Scientist: The target is diadenosine tetraphosphate hydrolase from Ignavibacteria: MSEYIFKDEIVFISNAFTIGQDWECPIPAFFILVPNRKIRTIDELTEEEASEYIFLVRKLRKGMKDILNIQDVYFFQNEDTKHNYHLWIFPRHSWMEPFGKEIKSVKPIMDYSIKEMMKENVLAEVRSCVQKMKLFMNNR

The starting nanobody is: QVQLVESGGGLVRTGGSLRLSCAASGSISGPKIFKWYRQAPGLQREWIATILINGRVNYASSVEGRFTGSRENEETVYLYLNNLEPEDTAVYYCEVFVWLDLRTYWGQGTQVTVSS

In silico complex, binder last:
Amino acid sequence: MSEYIFKDEIVFISNAFTIGQDWECPIPAFFILVPNRKIRTIDELTEEEASEYIFLVRKLRKGMKDILNIQDVYFFQNEDTKHNYHLWIFPRHSWMEPFGKEIKSVKPIMDYSIKEMMKENVLAEVRSCVQKMKLFMNNR
Amino acid sequence: QVQLVESGGGLVRTGGSLRLSCAASGSISGPKIFKWYRQAPGLQREWIATILINGRVNYASSVEGRFTGSRENEETVYLYLNNLEPEDTAVYYCEVFVWLDLRTYWGQGTQVTVSS
Repeated sequence: MSEYIFKDEIVFISNAFTIGQDWECPIPAFFILVPNRKIRTIDELTEEEASEYIFLVRKLRKGMKDILNIQDVYFFQNEDTKHNYHLWIFPRHSWMEPFGKEIKSVKPIMDYSIKEMMKENVLAEVRSCVQKMKLFMNNR
Repeated sequence: QVQLVESGGGLVRTGGSLRLSCAASGSISGPKIFKWYRQAPGLQREWIATILINGRVNYASSVEGRFTGSRENEETVYLYLNNLEPEDTAVYYCEVFVWLDLRTYWGQGTQVTVSS
């Protein structure tokens, strides 16, 4: 059981939002965007928060493309947990091709990463991606 | 379960100072973002300060220069209230966002009363 392989791999923090690496799956550049206050559903954002939200999503996606060379991502979220609203930004890496495409591939890929990718070179790659994106997200 | 306990409130004269504290016991170790809010009778809850993971603090313009937030550790933060005025009378609330939990918790509040 993997609990918290990455406890503090944060790439951006503001008053309203936090962006960081998924802490259970050692998948490089698998990010989560979360509102800091208690919000269950996206309609609970104020207009100011919604403007910042879309700005951050666009900026994060640009950095993943330009800095990390990630050509395709999946965006998804679910509301049927105890968690605050959160958006997963799931990268498509070339090594994922054997798992197929579409949303149905996500769970098998995540399971594989937990089972087979808990290795220091992979963890170092995750941290490297986080460092690069941290620099990018915090520059104007 | 995460339990937030605010303390340090009380009665103080105009121009006085108080230190509020907030402790998040039972939380998962890791990054936490604390916020201070206050609510005066008959008014909406007002954001005052955000204490970020690295200890940096952002303030509402209404309190900047008079209030100081700080972080002691992962679970405990303070709010120093200086040059208090009757308009600062309110219940002061602490909120914590726990990154590894993806959840936000509220405290019960501590009363601050500023007399003339």

Where do they meet?

Colleague: With each chain numbered sequentially, the binder's CDR3 lies across target strand residues T18, G20 and V34 and reaches the loops around W23, R37 and H83. CDR1 approaches target Y4 and K7, while CDR2 sits by target I13 and N15. All structures and binding calls here are computed predictions, with nothing measured.

Scientist: Give me a call on binder substitutions L100->R + D101->E + R103->L + T104->S: keep, cut, or indifferent?

Colleague: Keep; predicted binding improves. L100 rests against target Y4, K7 and W23. R100 retains W23, forms a salt bridge with target E9 and hydrogen-bonds to the F6 backbone. L103 still lies against target K82 and H83, without placing a positive charge beside that lysine. S104 keeps the hydrogen bond to target N84 but gives up threonine's contacts with N36, R37 and K38. E101, like D101, only grazes the target. Better charge matching is a plausible cause, though the four changes share the credit. This becomes the template, the best design so far.

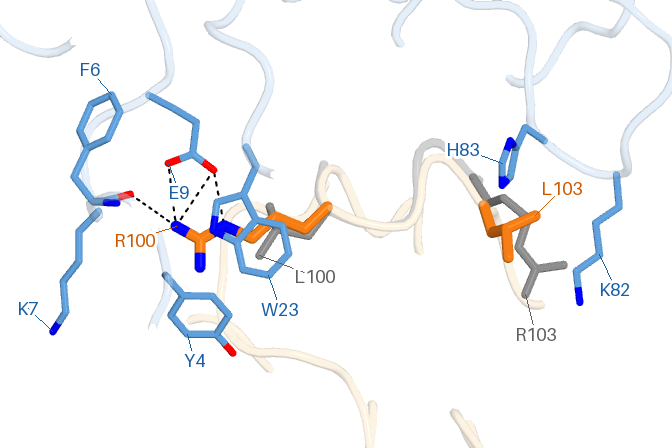
L100->R and R103->L near target E9, W23, K82 and H83, with old side chains gray, new ones orange and target residues blue. In every panel, a dashed line is a polar contact in that particular model; the text follows the consensus of the predictions, so the two can differ.

Scientist: Does F97->L reduce how well the binder holds onto the target?

Colleague: No, the predicted hold becomes firmer. In CDR3, F97 leans on target V34 and N84, whereas L97 meets N36. Binder L102 now reaches V34, and binder K35 trades a hydrogen bond to the target N36 backbone for contact with R37. The smaller side chain may let its neighbours settle better. L97 joins the template.

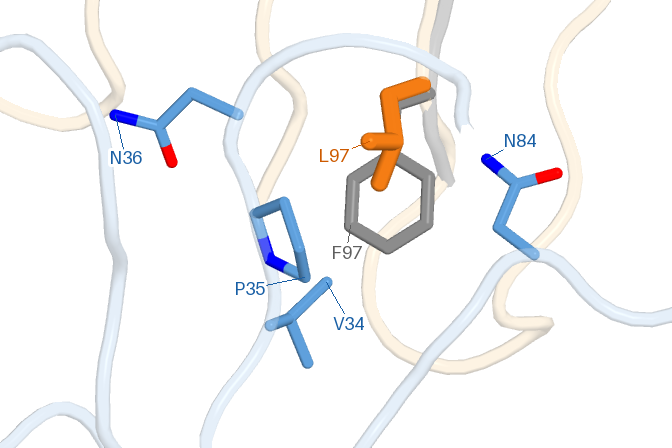
F97->L beside target V34, P35, N36 and N84.

Scientist: Would I33->V + I53->L + L97->I + E101->Y help or hurt the interaction?

Colleague: Hurt, and badly, in the prediction. In the template, binder I33 and L97 both touch target N36, I53 covers target I13 and T18, and E101 skims H83. The variant has no reliable docked position, so there are no new contacts to compare. Three substitutions are chemically mild, but shape may matter here; none can be singled out.

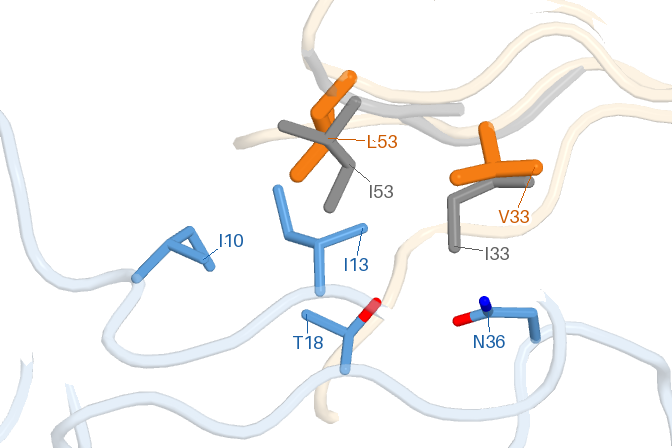
I53->L and I33->V laid onto the earlier pose, near target I10, I13, T18 and N36.

Scientist: If V57->T were made, would you call the result a stronger or weaker binder?

Colleague: Neither; predicted binding is comparable. This CDR2 position makes no lasting contact with the target as valine or threonine, so the added hydroxyl has no evident partner there. The template keeps V57.

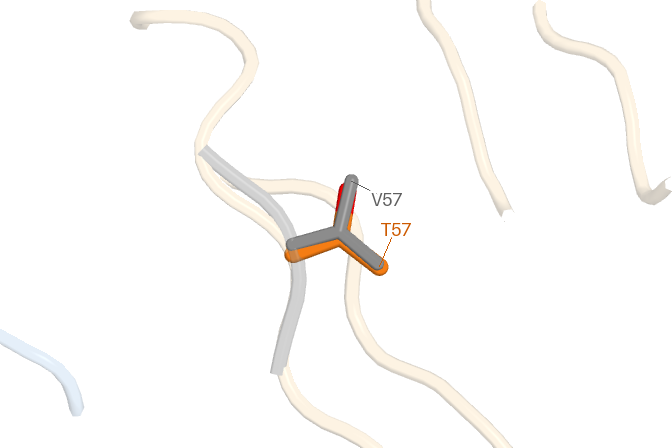
V57->T, with no target residue close enough to be drawn.

Scientist: Does I33->H + R56->Y + E101->T + L102->T make this a better binder?

Colleague: No, the prediction is a far worse one, with no dependable pose. Template L102 nestles against target V34, H83 and H86, and its backbone hydrogen-bonds to that of N84. Threonine would offer less nonpolar surface there. But the design also replaces R56, which hydrogen-bonds to target N15, and I33, which touches N36, so the cause stays open.

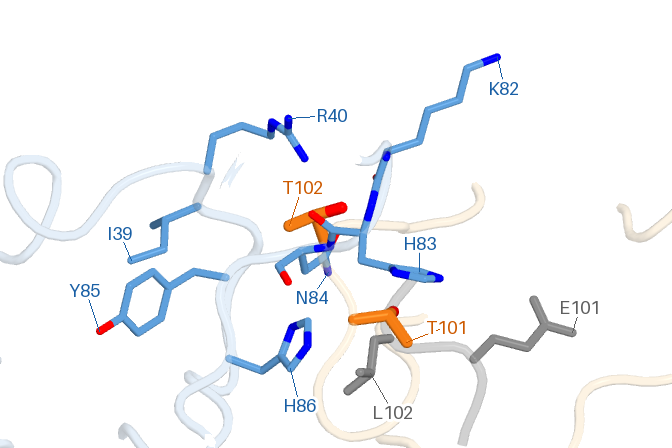
L102->T and E101->T laid onto the earlier pose, near target K82, H83, N84 and H86.

Scientist: Is binding preserved, improved, or reduced following K35->R + N54->D + L102->F?

Colleague: Improved, as modelled. F102 keeps leucine's contacts, including the backbone hydrogen bond, and also reaches target I32, suggesting that the ring fills this recess more fully. R35 in CDR1 still touches target R37, and D54 in CDR2 still touches I13. Nearby, binder R56 moves its hydrogen bond from target N15 to the I13 backbone, and L97 shifts from N36 to R37. The ring is an attractive explanation, but it isn't tested alone. All three enter the template.

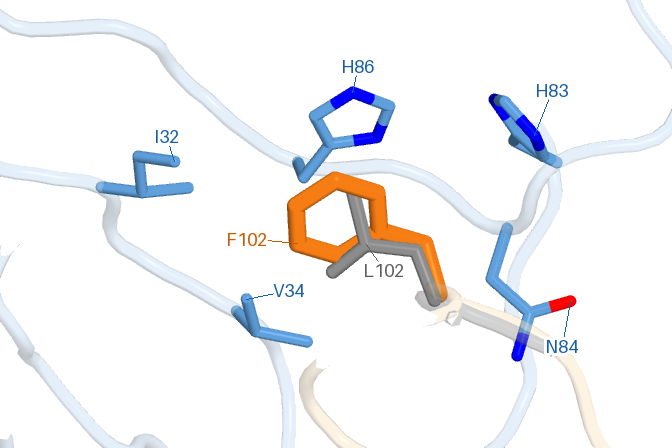
L102->F among target I32, V34, H83, N84 and H86.

Scientist: What's the call on S29->N: keep, cut, or indifferent?

Colleague: Indifferent; computed binding is about flat. S29 in CDR1 only brushes target E3 and Y4, and asparagine makes no persistent contact, so little seems to be at stake. S29 stays.

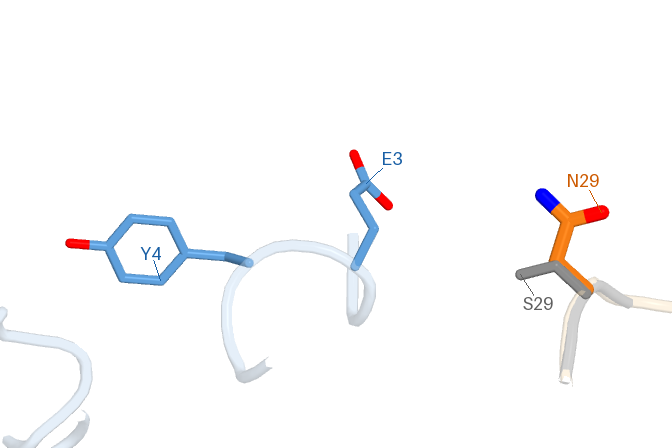
S29->N near target E3 and Y4.

Scientist: Does P31->T + I33->T + F102->G loosen the binder's hold?

Colleague: Yes, the predicted hold is greatly reduced, and no trustworthy pose emerges. In the template's CDR1, P31 sits against target E9 and I10, and I33 against N36. Threonines make both positions more polar, and losing proline may loosen the loop. Glycine removes the entire ring that lies on target I32 and V34. Any of these could contribute.

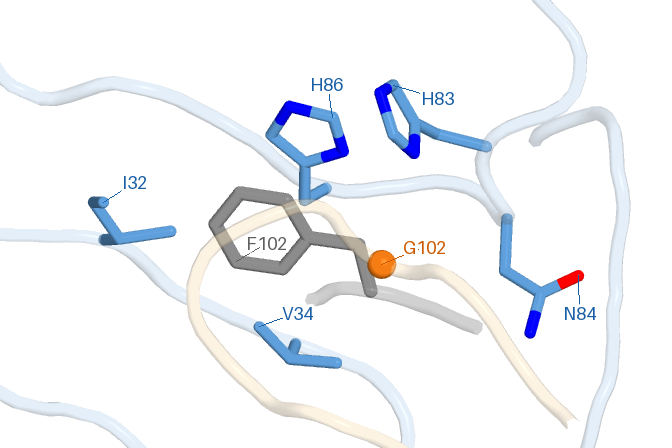
F102->G beside target I32, V34, H83, N84 and H86.

Scientist: Would P31->I + I33->Q + F102->N help or hurt?

Colleague: It is predicted to hurt severely, again leaving the binder's placement uncertain. The same three contact points change. Position 31 remains nonpolar, but amides replace the isoleucine by target N36 and the ring by target I32 and V34. Burying an amide without hydrogen-bond partners is costly, which might apply at 102, though the CDR1 changes cloud that reading.

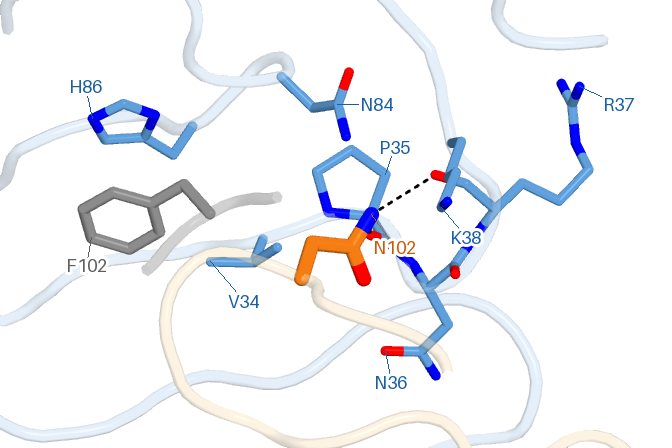
F102->N with target V34, N36, R37, N84 and H86.

Scientist: With I28->L + D54->E + N58->P + F102->E, is the binder stronger or weaker?

Colleague: Much weaker by prediction, with no convincing pose. Template I28 touches target W23, D54 touches I13, and N58 touches N15. Glutamate at 102 would bring a charge to a partly nonpolar recess, while proline at 58 could distort the strand leaving CDR2. Both are suspects, and neither is isolated.

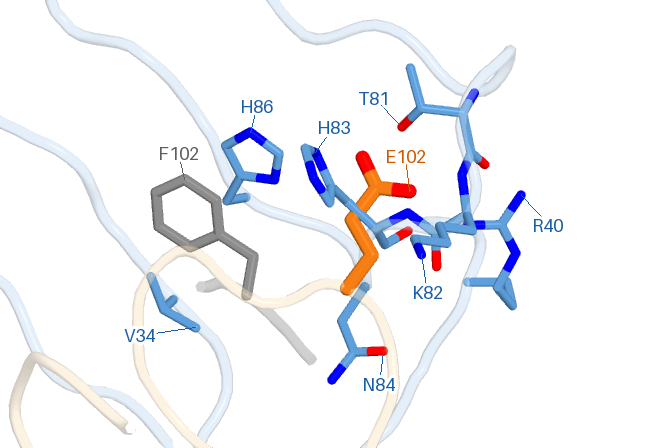
F102->E laid onto the earlier pose, near target V34, R40, H83, N84 and H86.

Scientist: Does I53->L + F102->Y + S104->Y make a better binder?

Colleague: No, a worse one is predicted. Y102 retains the contacts of F102. L53 keeps target I13 but exchanges T18 for I10. Y104 gives up serine's hydrogen bond to target N84, bonding instead to the backbones of P35 and R37 and lying against R37, K38 and N84. Meanwhile, binder L103 loses target H83 and binder L52 loses N36. The bulky tyrosine at 104 may displace its neighbours, but these contacts don't settle the cause.

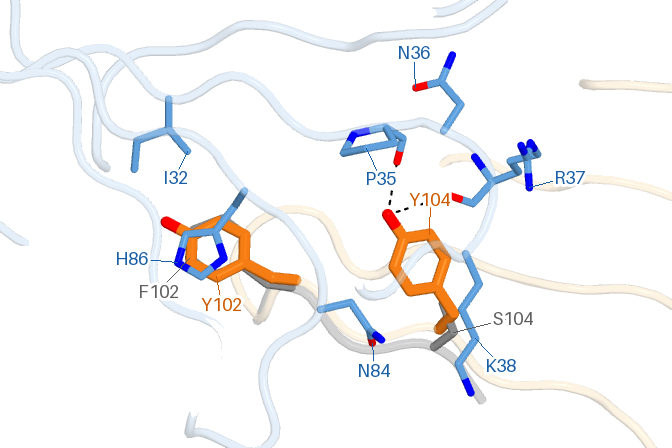
F102->Y and S104->Y with target I32, P35, R37, K38, N84 and H86.

Scientist: With F102->Y alone, is binding preserved, improved, or reduced?

Colleague: Preserved, according to the prediction. Either ring contacts target I32, V34, H83 and H86 and keeps the backbone bond to N84. The hydroxyl seems tolerated without adding much. That points to I53->L, S104->Y or the combination as the previous design's problem. The template retains F102.

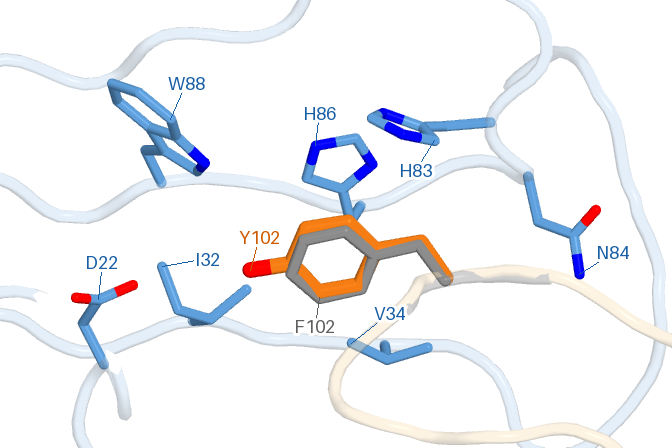
F102->Y among target I32, V34, H83, N84 and H86.

Scientist: And L103->S: keep, cut, or indifferent?

Colleague: Indifferent; predicted binding hardly moves. L103 rests on target K82 and H83, while serine merely skims H83 and N84. Leucine's packing therefore seems dispensable. If this position helped in the first design, removing arginine's charge may have mattered more than adding leucine. L103 stays.

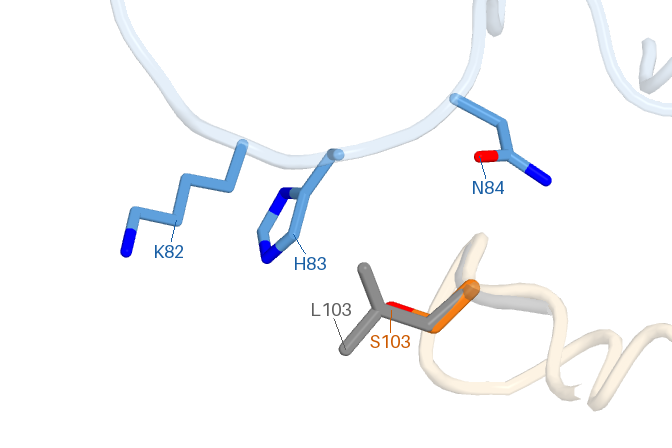
L103->S beside target K82, H83 and N84.

Scientist: Does R100->L reduce the hold on the target?

Colleague: Yes, the modelled hold drops sharply. Leucine still touches target W23, but the salt bridge to E9 and the backbone hydrogen bond with W23 disappear. Binder I53 also loses target T18, and S104 its packing on K38, despite some new contacts from R35. This single reversion shows that R100 matters to the prediction, probably because arginine can both lie against the tryptophan and reach the glutamate.

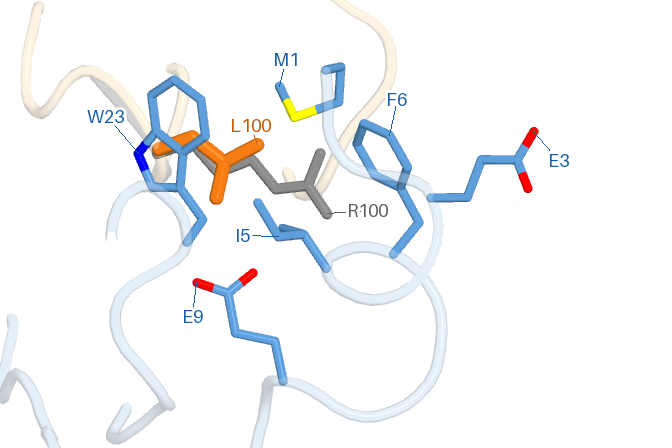
R100->L near target F6, E9 and W23.

Scientist: Would R100->G + L103->E + S104->D help or hurt?

Colleague: Hurt, by a large predicted margin. G100 loses the salt bridge to target E9 and only grazes Y4 and W23. E103 makes little contact with target K82 or H83. D104 keeps the hydrogen bond to target N84 and gains a salt bridge with K38, yet that doesn't rescue the design. Given the previous result, losing R100 could be explanation enough.

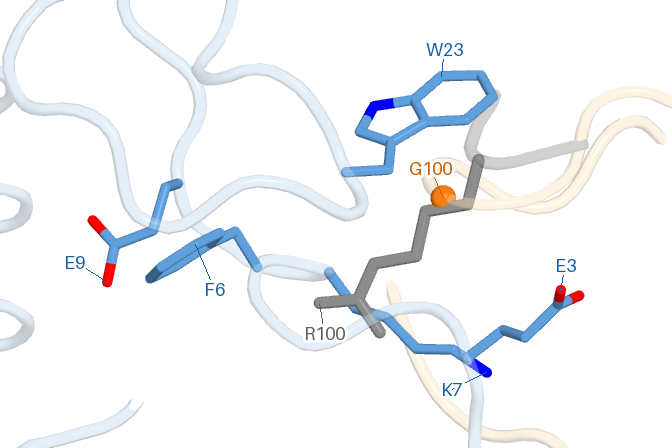
R100->G near target F6, K7, E9 and W23.

Scientist: Would I28->L + D54->L + S104->R give a stronger or weaker binder?

Colleague: A far weaker one is expected, and its pose is unresolved. Template S104 touches target K38 and hydrogen-bonds to N84. Arginine would put bulk and positive charge near target R37 and K38, which could repel it. Binder I28, by target W23, and D54, by I13, also change, so that remains an inference.

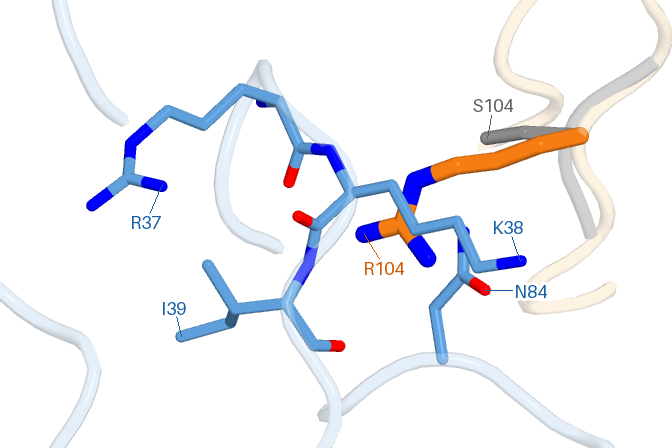
S104->R laid onto the earlier pose, near target R37, K38, I39 and N84.

Scientist: Which design comes out best overall?

Colleague: The template carrying K35->R + N54->D + F97->L + L100->R + D101->E + L102->F + R103->L + T104->S. Its predicted binding is far better than the start's, with a confidently modelled interface: QVQLVESGGGLVRTGGSLRLSCAASGSISGPKIFRWYRQAPGLQREWIATILIDGRVNYASSVEGRFTGSRENEETVYLYLNNLEPEDTAVYYCEVLVWREFLSYWGQGTQVTVSS

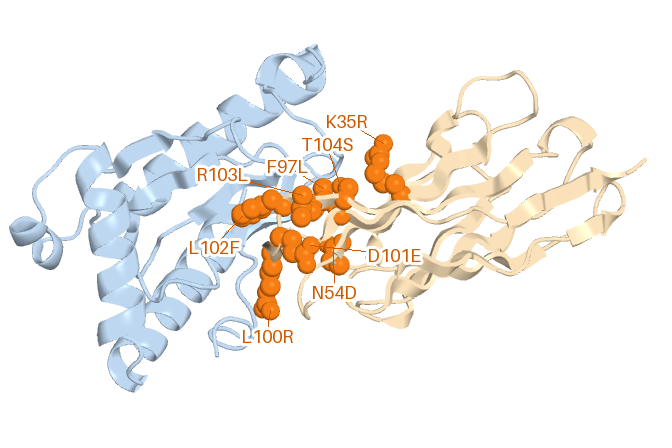
The final complex, with the target pale blue, the binder pale orange and side chains that differ from the start as orange spheres.

Scientist: So what does this target want from a binder?

Colleague: The predictions favor an interface centred on CDR3. The clearest preferences are arginine at binder position 100, facing target E9 and W23, and leucine over phenylalanine at 97. At 102, phenylalanine or tyrosine suits the recess formed by target I32, V34, H83 and H86. Binder W99 spans target I10, T18, G20, I32 and V34, though it is never varied. Serine at 104 fits beside target K38 and N84, while 103 accepts leucine or serine. Binder P31, I33 and I53 provide supporting contacts, and the changes tried at 29 and 57 make little difference.

Above all, the predictions argue against losing R100. More tentatively, since these changes only come in groups, they disfavor replacing I33 or I53, putting glycine or a small polar or charged side chain at 102, adding bulk at 104, and placing positive charge at 103 or 104 beside the target's lysines.